The target is a LytR/AlgR family response regulator transcription factor from an uncultured Ruminococcus species, possibly a single domain of it.

Target sequence: MKVLICDDDKYIADEIQSKLTEFTDKHKIYFDIDVFYNGVAPMKSDASYDMAFIDIEMPQVNGLTLAAHLKAFNPNIIIFIITSHESYLDDAMDLDVFRYLSKPIDNDRFFRALNTAINYFHSNT

Starting binder sequence: PFPFDYPGLDLDEDDLRTNAEYDEALRAYRANPTPETEARYLAALRAQFAQFRRLLRRLRERRERQ

Folding the sequences together gives this model.
Amino acid sequence: MKVLICDDDKYIADEIQSKLTEFTDKHKIYFDIDVFYNGVAPMKSDASYDMAFIDIEMPQVNGLTLAAHLKAFNPNIIIFIITSHESYLDDAMDLDVFRYLSKPIDNDRFFRALNTAINYFHSNT
Amino acid sequence: PFPFDYPGLDLDEDDLRTNAEYDEALRAYRANPTPETEARYLAALRAQFAQFRRLLRRLRERRERQ
């Protein structure tokens, strides 16, 4: 699976990458991971991703704008939105994203959501 | 107004304005976190959710023409 991680908080981006690597070690799945610390570079890319972890609250490029860009190249992309604000979750209820994960990232919630996403990916490929 | 134009998304003038306000509001909030700057930022963020719905609709319509 080709995976994008995009968050201007380097600790969060590196934490997500570490969790994916841990999952690889315990399961028979390989992640080809691209990590970006801002939305500018990935907005210039024509790359097609199977899964993305995107922070909404980035300067210059809002994470939702990046999510729309990625969906243009792969309409079936599995998108996790990472957020520190729950006040807009009602506005998010009808959006075509796979999951919203709050910061700080809970380990059990992350791996349960990831398992569901991978089962979904294999069922729809 | 042009720094927030992403050509692959077919952004109109209102979209560009929404993107510019988001960037300014986030910058203002991070520089000086107050209830006022937070309220401005959250309003700008809600506008980004509304834009996202429109962008996904446009992408879906474009694919249906293919």

All structures and binding outcomes here come from computed predictions, not from measurements.

## Trial 1: positions 52 and 56

The binder received methionine in place of Phe52 and alanine in place of Leu56, and the predicted loss was large. On the binder's second helix, Phe52 had rested against the target's Leu64, Ala67, Ala68, Leu95 and Val97, with Leu56 against Lys71. The variant could not be placed reliably on the target. Giving up a rigid ring and shortening its neighbour may have left this hydrophobic patch poorly covered.

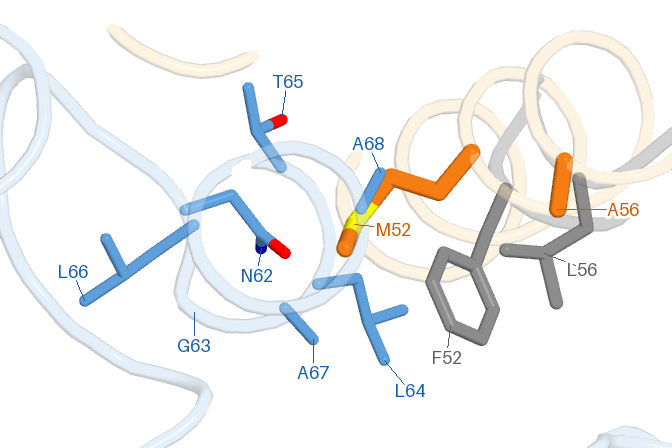
Methionine in place of Phe52 and alanine in place of Leu56, overlaid on the earlier pose near target Leu64, Ala67 and Ala68, with old side chains gray, new ones orange and target residues blue. Throughout, dashed lines are the polar contacts of just the one model drawn; a bond that most other predictions lack is treated as absent in the text.

## Trial 2: positions 48, 52 and 56

With methionine in place of Gln48, leucine in place of Phe52 and methionine in place of Leu56, the modelled interaction got weaker. Met48 still touched the target's Asn62 but could not keep glutamine's hydrogen bond to Thr65. Leu52 reached target Phe98 while losing Ala67 and Val97, and Met56 added Ala68. The missing bond or the missing ring could account for the decline.

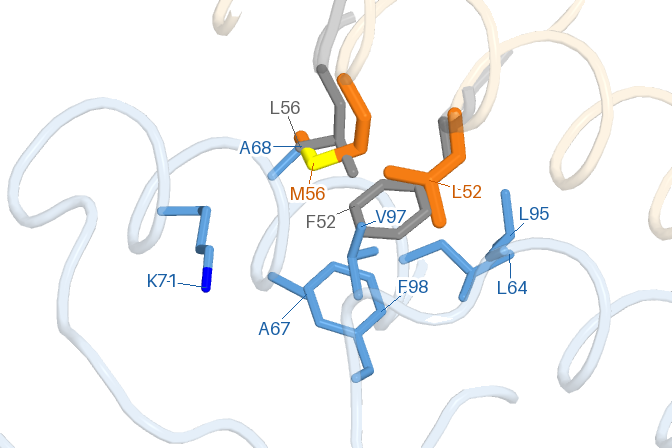
Leucine in place of Phe52 and methionine in place of Leu56, near target Leu64, Ala68, Lys71 and Leu95.

## Trial 3: positions 52 and 59

Tyrosine in place of Phe52, together with isoleucine in place of Leu59, was predicted to be harmless but no improvement. Tyr52 kept most of the ring's packing, lost the target's Val97 and formed a hydrogen bond to the backbone of Leu95. Ile59 touched target Ala68 as well as Ala72. The starting design remained the parent sequence.

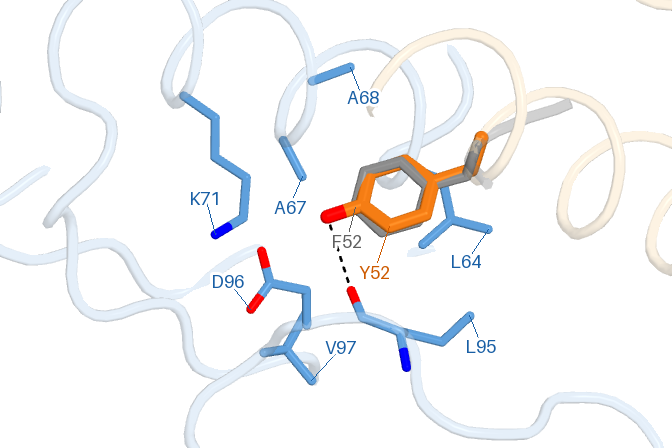
Tyrosine in place of Phe52, among target Leu64, Ala67, Ala68 and Leu95.

## Trial 4: position 2

Leucine in place of Phe2 was expected to make a weaker binder. Neither side chain, in a loop at the binder's N-terminus, held a lasting contact with the target. Elsewhere, the binder's Leu9 even gained a contact with target His69, so the contacts do not explain this result.

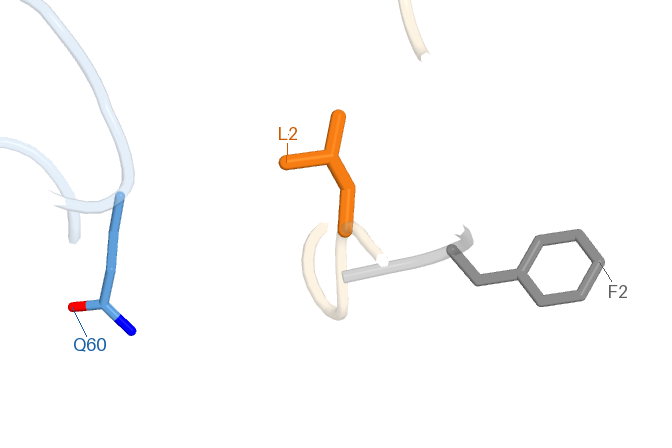
Leucine in place of Phe2, shown with target Gln60.

## Trial 5: positions 26, 45 and 56

Phenylalanine in place of Leu26, histidine in place of Leu45 and lysine in place of Leu56 brought a large predicted loss. These leucines had met the target at Met58 and Pro59, at Tyr88, and at Lys71, respectively. No trustworthy arrangement of the new complex emerged. Histidine made a hydrophobic contact more polar, and lysine put a positive charge near the target's own Lys71. Either is a plausible cause.

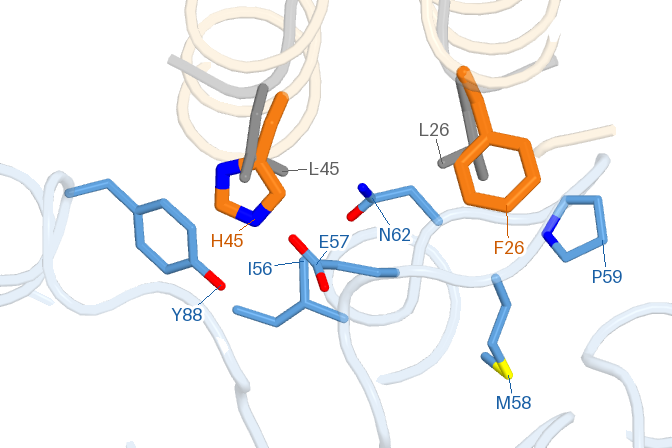
Histidine in place of Leu45 and phenylalanine in place of Leu26, overlaid on the earlier pose near target Met58, Pro59 and Tyr88.

## Trial 6: positions 6 and 52

The modelled interaction got stronger with phenylalanine in place of Tyr6 and tyrosine in place of Phe52. On the binder's first strand, Phe6 kept the packing against target Met43, Val61 and Thr65, though the hydrogen bond to Gln60's backbone went. Tyr52 again bonded to the backbone of target Leu95, suggesting that its hydroxyl suits the polar edge of this hydrophobic patch. Neither edit was tested alone, and both entered the parent sequence.

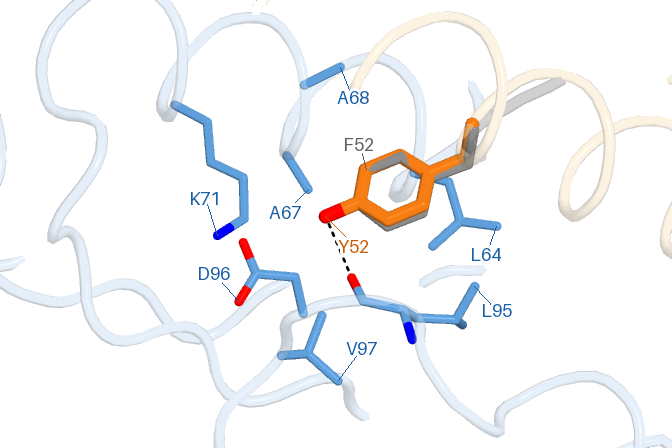
Tyrosine in place of Phe52, beside target Leu64, Leu95 and Val97.

## Trial 7: positions 26, 27 and 46

Phenylalanine in place of Leu26, lysine in place of Arg27 and histidine in place of Arg46 left predicted binding about level. On the binder's first helix, Phe26 covered target Met58 and Pro59 as leucine had, while Lys27 gave up only glancing contacts. His46 lost arginine's salt bridge to target Asp91, which therefore looked dispensable. The tolerance of Phe26 also pointed toward the other edits in trial 5. The parent sequence was unchanged.

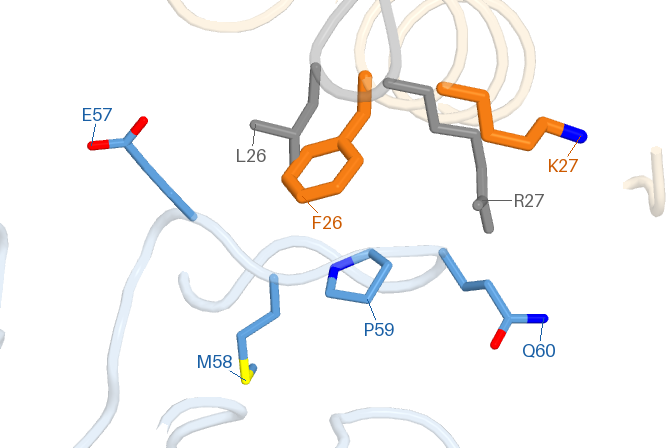
Phenylalanine in place of Leu26 and lysine in place of Arg27, near target Met58, Pro59 and Gln60.

## Trial 8: position 49

Valine in place of Phe49 was predicted to be helpful, and it joined the parent sequence. The ring had touched the target's Ile56, Leu64, Tyr88, Asp91 and Leu95, whereas valine met only Leu64 and Tyr88. Nearby, the binder's Leu45 gained target Glu57, and Arg46 moved from Asp91 to Tyr88. A smaller side chain may have let the second helix settle more comfortably, despite touching less itself.

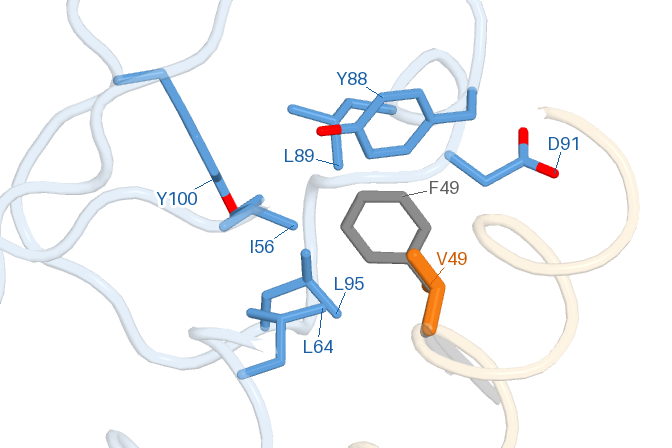
Valine in place of Phe49, near target Leu64, Tyr88, Asp91 and Leu95.

## Trial 9: positions 22 and 41

A predicted loss followed from phenylalanine in place of Tyr22 and phenylalanine in place of Tyr41. Tyr22 had formed hydrogen bonds to the backbone of target Ile56 and Met58, and Tyr41 had bonded to Glu57. Both new rings still packed against the target, but without hydroxyls those bonds vanished. This trial could not show which removal mattered.

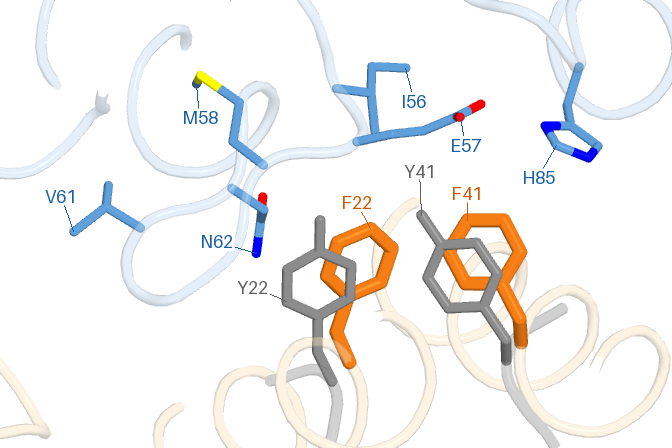
Phenylalanine in place of both Tyr22 and Tyr41, near target Ile56, Glu57 and Met58.

## Trial 10: positions 5, 6 and 41

Serine in place of Asp5, tyrosine in place of Phe6 and phenylalanine in place of Tyr41 together gave a predicted gain. Position 5 had no stable target contact before or after. The restored Tyr6 touched only target Met43, but the binder's Pro7 now lay against Lys44 and His69, and its Gln51 bonded to Thr65. Phe41 stayed against target Glu57 without a hydrogen bond. A shift of the N-terminal segment may have helped, though no single edit can be credited. All three were carried forward.

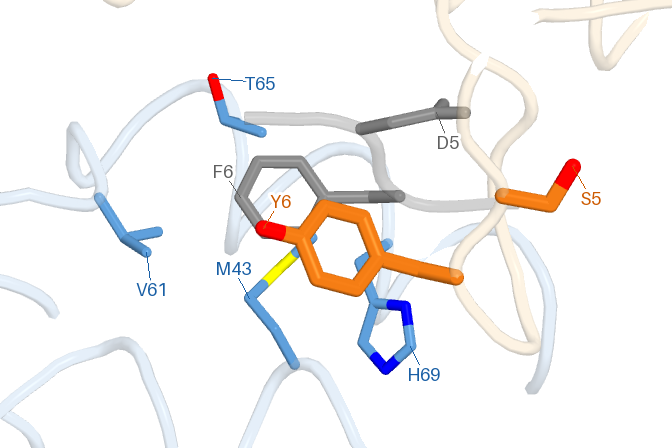
Tyrosine in place of Phe6 and serine in place of Asp5, near target Met43, Val61, Thr65 and His69.

## Trial 11: position 22

On its own, phenylalanine in place of Tyr22 was predicted to be harmful. The ring touched the target's Ile56 and Asn62, but the backbone hydrogen bonds disappeared, and the binder's Leu45 and Val49 came away from Tyr88. The hydroxyl seemed to help seat this parent sequence on the target's loop, making position 22 the likelier source of the loss in trial 9.

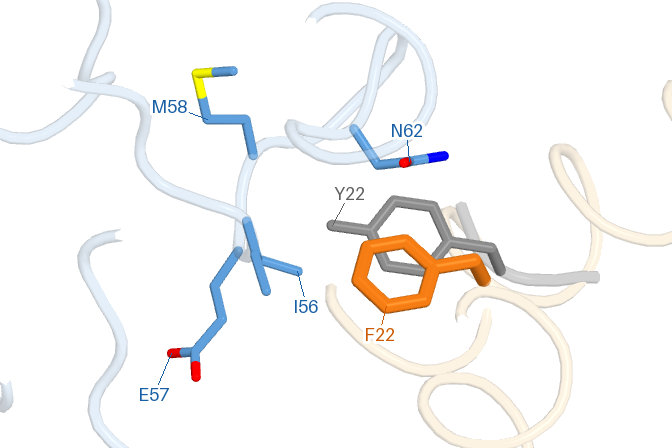
Phenylalanine in place of Tyr22, beside target Ile56, Met58 and Asn62.

## Trial 12: positions 7, 23 and 49

The variant with glutamine in place of Pro7, arginine in place of Asp23 and methionine in place of Val49 was expected to be a much weaker binder. Gln7 traded packing on target Lys44 and His69 for a backbone hydrogen bond to His69 and contact with Phe73. Arg23 reversed a charge and lost the bond to target Gln60's backbone. Met49 extended to target Asp91, Ala92 and Leu95, much as the earlier phenylalanine had. Renewed crowding would fit trial 8, but the other edits could equally be responsible.

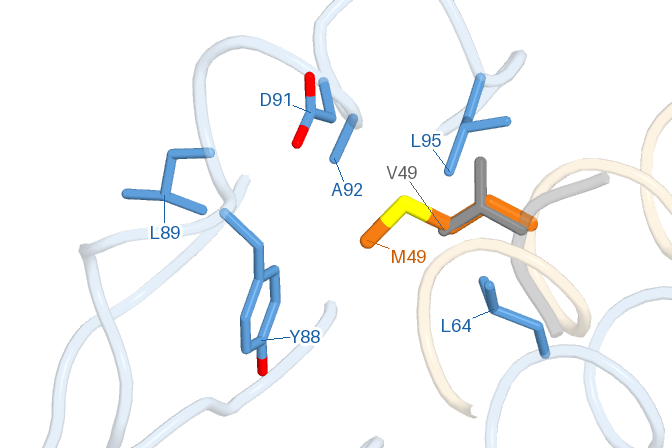
Methionine in place of Val49, near target Leu64, Tyr88, Ala92 and Leu95.

## Trial 13: position 51

Leucine in place of Gln51 made little difference to the modelled interaction and was not kept. Leucine only grazed the target's Thr65, to which glutamine had been hydrogen bonded. The binder's Gln48 also lost its bond to that threonine, while Leu55 came into contact with it. Hydrophobic packing may have stood in for the polar contacts.

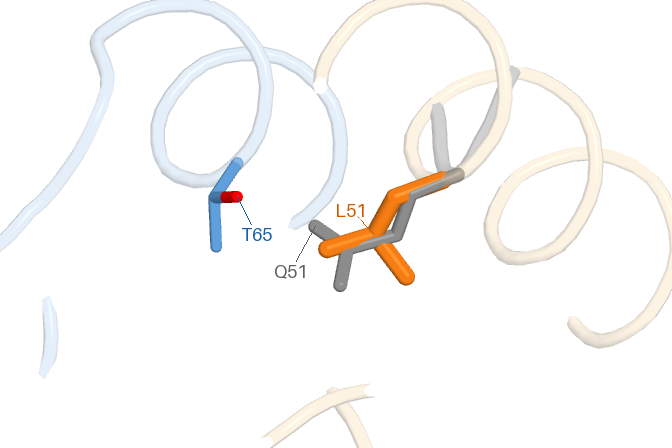
Leucine in place of Gln51, next to target Thr65.

## Trial 14: positions 22, 48 and 51

Phenylalanine in place of Tyr22, valine in place of Gln48 and leucine in place of Gln51 produced no clear predicted gain or loss. The old side chains' hydrogen bonds all disappeared. However, Val48 packed against target Leu64 as well as Asn62, and the binder's Asn19 bonded to Asn62 and Thr65. These contacts may have offset the missing Tyr22 hydroxyl, whose value evidently depended on its surroundings. The parent sequence stayed as it was.

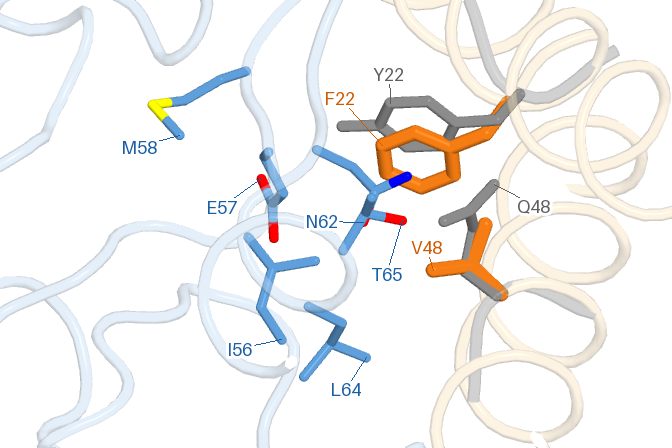
Phenylalanine in place of Tyr22 and valine in place of Gln48, near target Glu57, Asn62, Leu64 and Thr65.

## Trial 15: position 22

With glutamine in place of Tyr22, the modelled interaction got weaker. Glutamine kept the bond to target Met58's backbone and the contact with Asn62, but lost the bond to Ile56 and the packing on Met58. The binder's Val49 also left target Leu64 and Tyr88. Together with trial 11, this suggested that tyrosine's ring and polar tip worked best in combination.

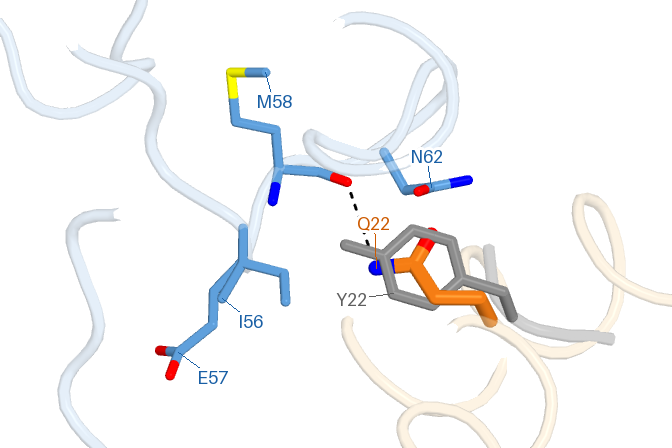
Glutamine in place of Tyr22, beside target Ile56, Met58 and Asn62.

## Trial 16: position 53

Asparagine in place of Arg53 caused a large predicted loss. Both side chains merely brushed the target's Asp94 and Leu95, so direct contacts do not explain its size. Farther away, the binder's Tyr22 lost its hold on target Met58. Arginine's charge may have complemented this acidic stretch of the target, or asparagine, a poor helix former, may have unsettled the second helix.

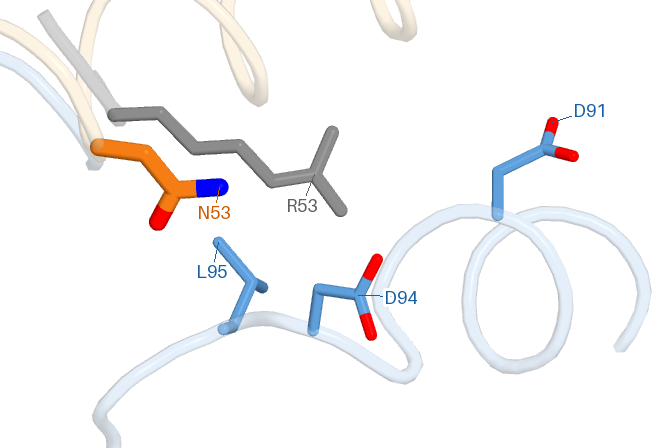
Asparagine in place of Arg53, near target Asp91, Asp94 and Leu95.

## Trial 17: position 11

Phenylalanine in place of Leu11 was predicted to be harmless, with no real benefit. Leucine, on the binder's second strand, had made no lasting target contact. The larger ring reached target Thr65, but the binder's Gln51 lost its hydrogen bond there, perhaps an even exchange. The edit was not kept.

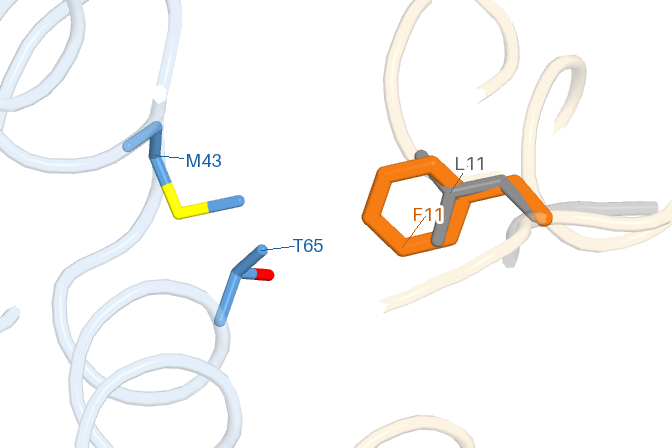
Phenylalanine in place of Leu11, near target Met43 and Thr65.

## What the target wants

The best design came from trial 10 and was expected to be a much stronger binder than the start, with a confidently predicted interface. It carried serine in place of Asp5, phenylalanine in place of Tyr41, valine in place of Phe49 and tyrosine in place of Phe52.

Final binder sequence: PFPFSYPGLDLDEDDLRTNAEYDEALRAYRANPTPETEARFLAALRAQVAQYRRLLRRLRERRERQ

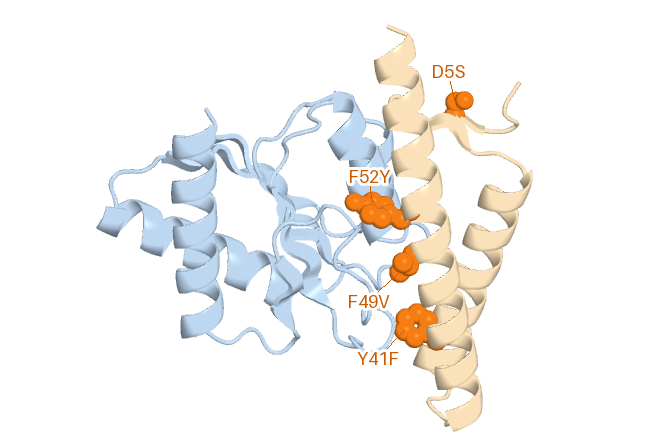
The whole final complex, with the target pale blue, the binder pale orange and side chains that differ from the start as orange spheres.

The predictions favor a largely hydrophobic second helix. An aromatic ring at binder position 52 covers target Leu64, Ala67, Ala68 and Leu95, and tyrosine adds a backbone hydrogen bond. Position 49 does best with a small hydrophobic side chain, while leucines at 45 and 56 sit against target Tyr88 and Ala68.

Along the target's loop from Ile56 to Asn62, the predictions favor Tyr22 for its ring and hydroxyl, with leucine or phenylalanine at binder position 26. The binder's Asp23 and Arg30 bond to this loop's backbone, and Arg30 also pairs with target Asp8, though neither was tested alone. Binder position 51, the Tyr41 hydroxyl and the Arg46 salt bridge appear more negotiable.

The predictions argue against restoring bulk at binder position 49, replacing Tyr22 without compensation, or putting asparagine at 53 or leucine at 2, even though those last positions hardly touch the target. Dropping the ring at 52, or making 45 or 56 polar, also looks risky, although those edits were only tried alongside others.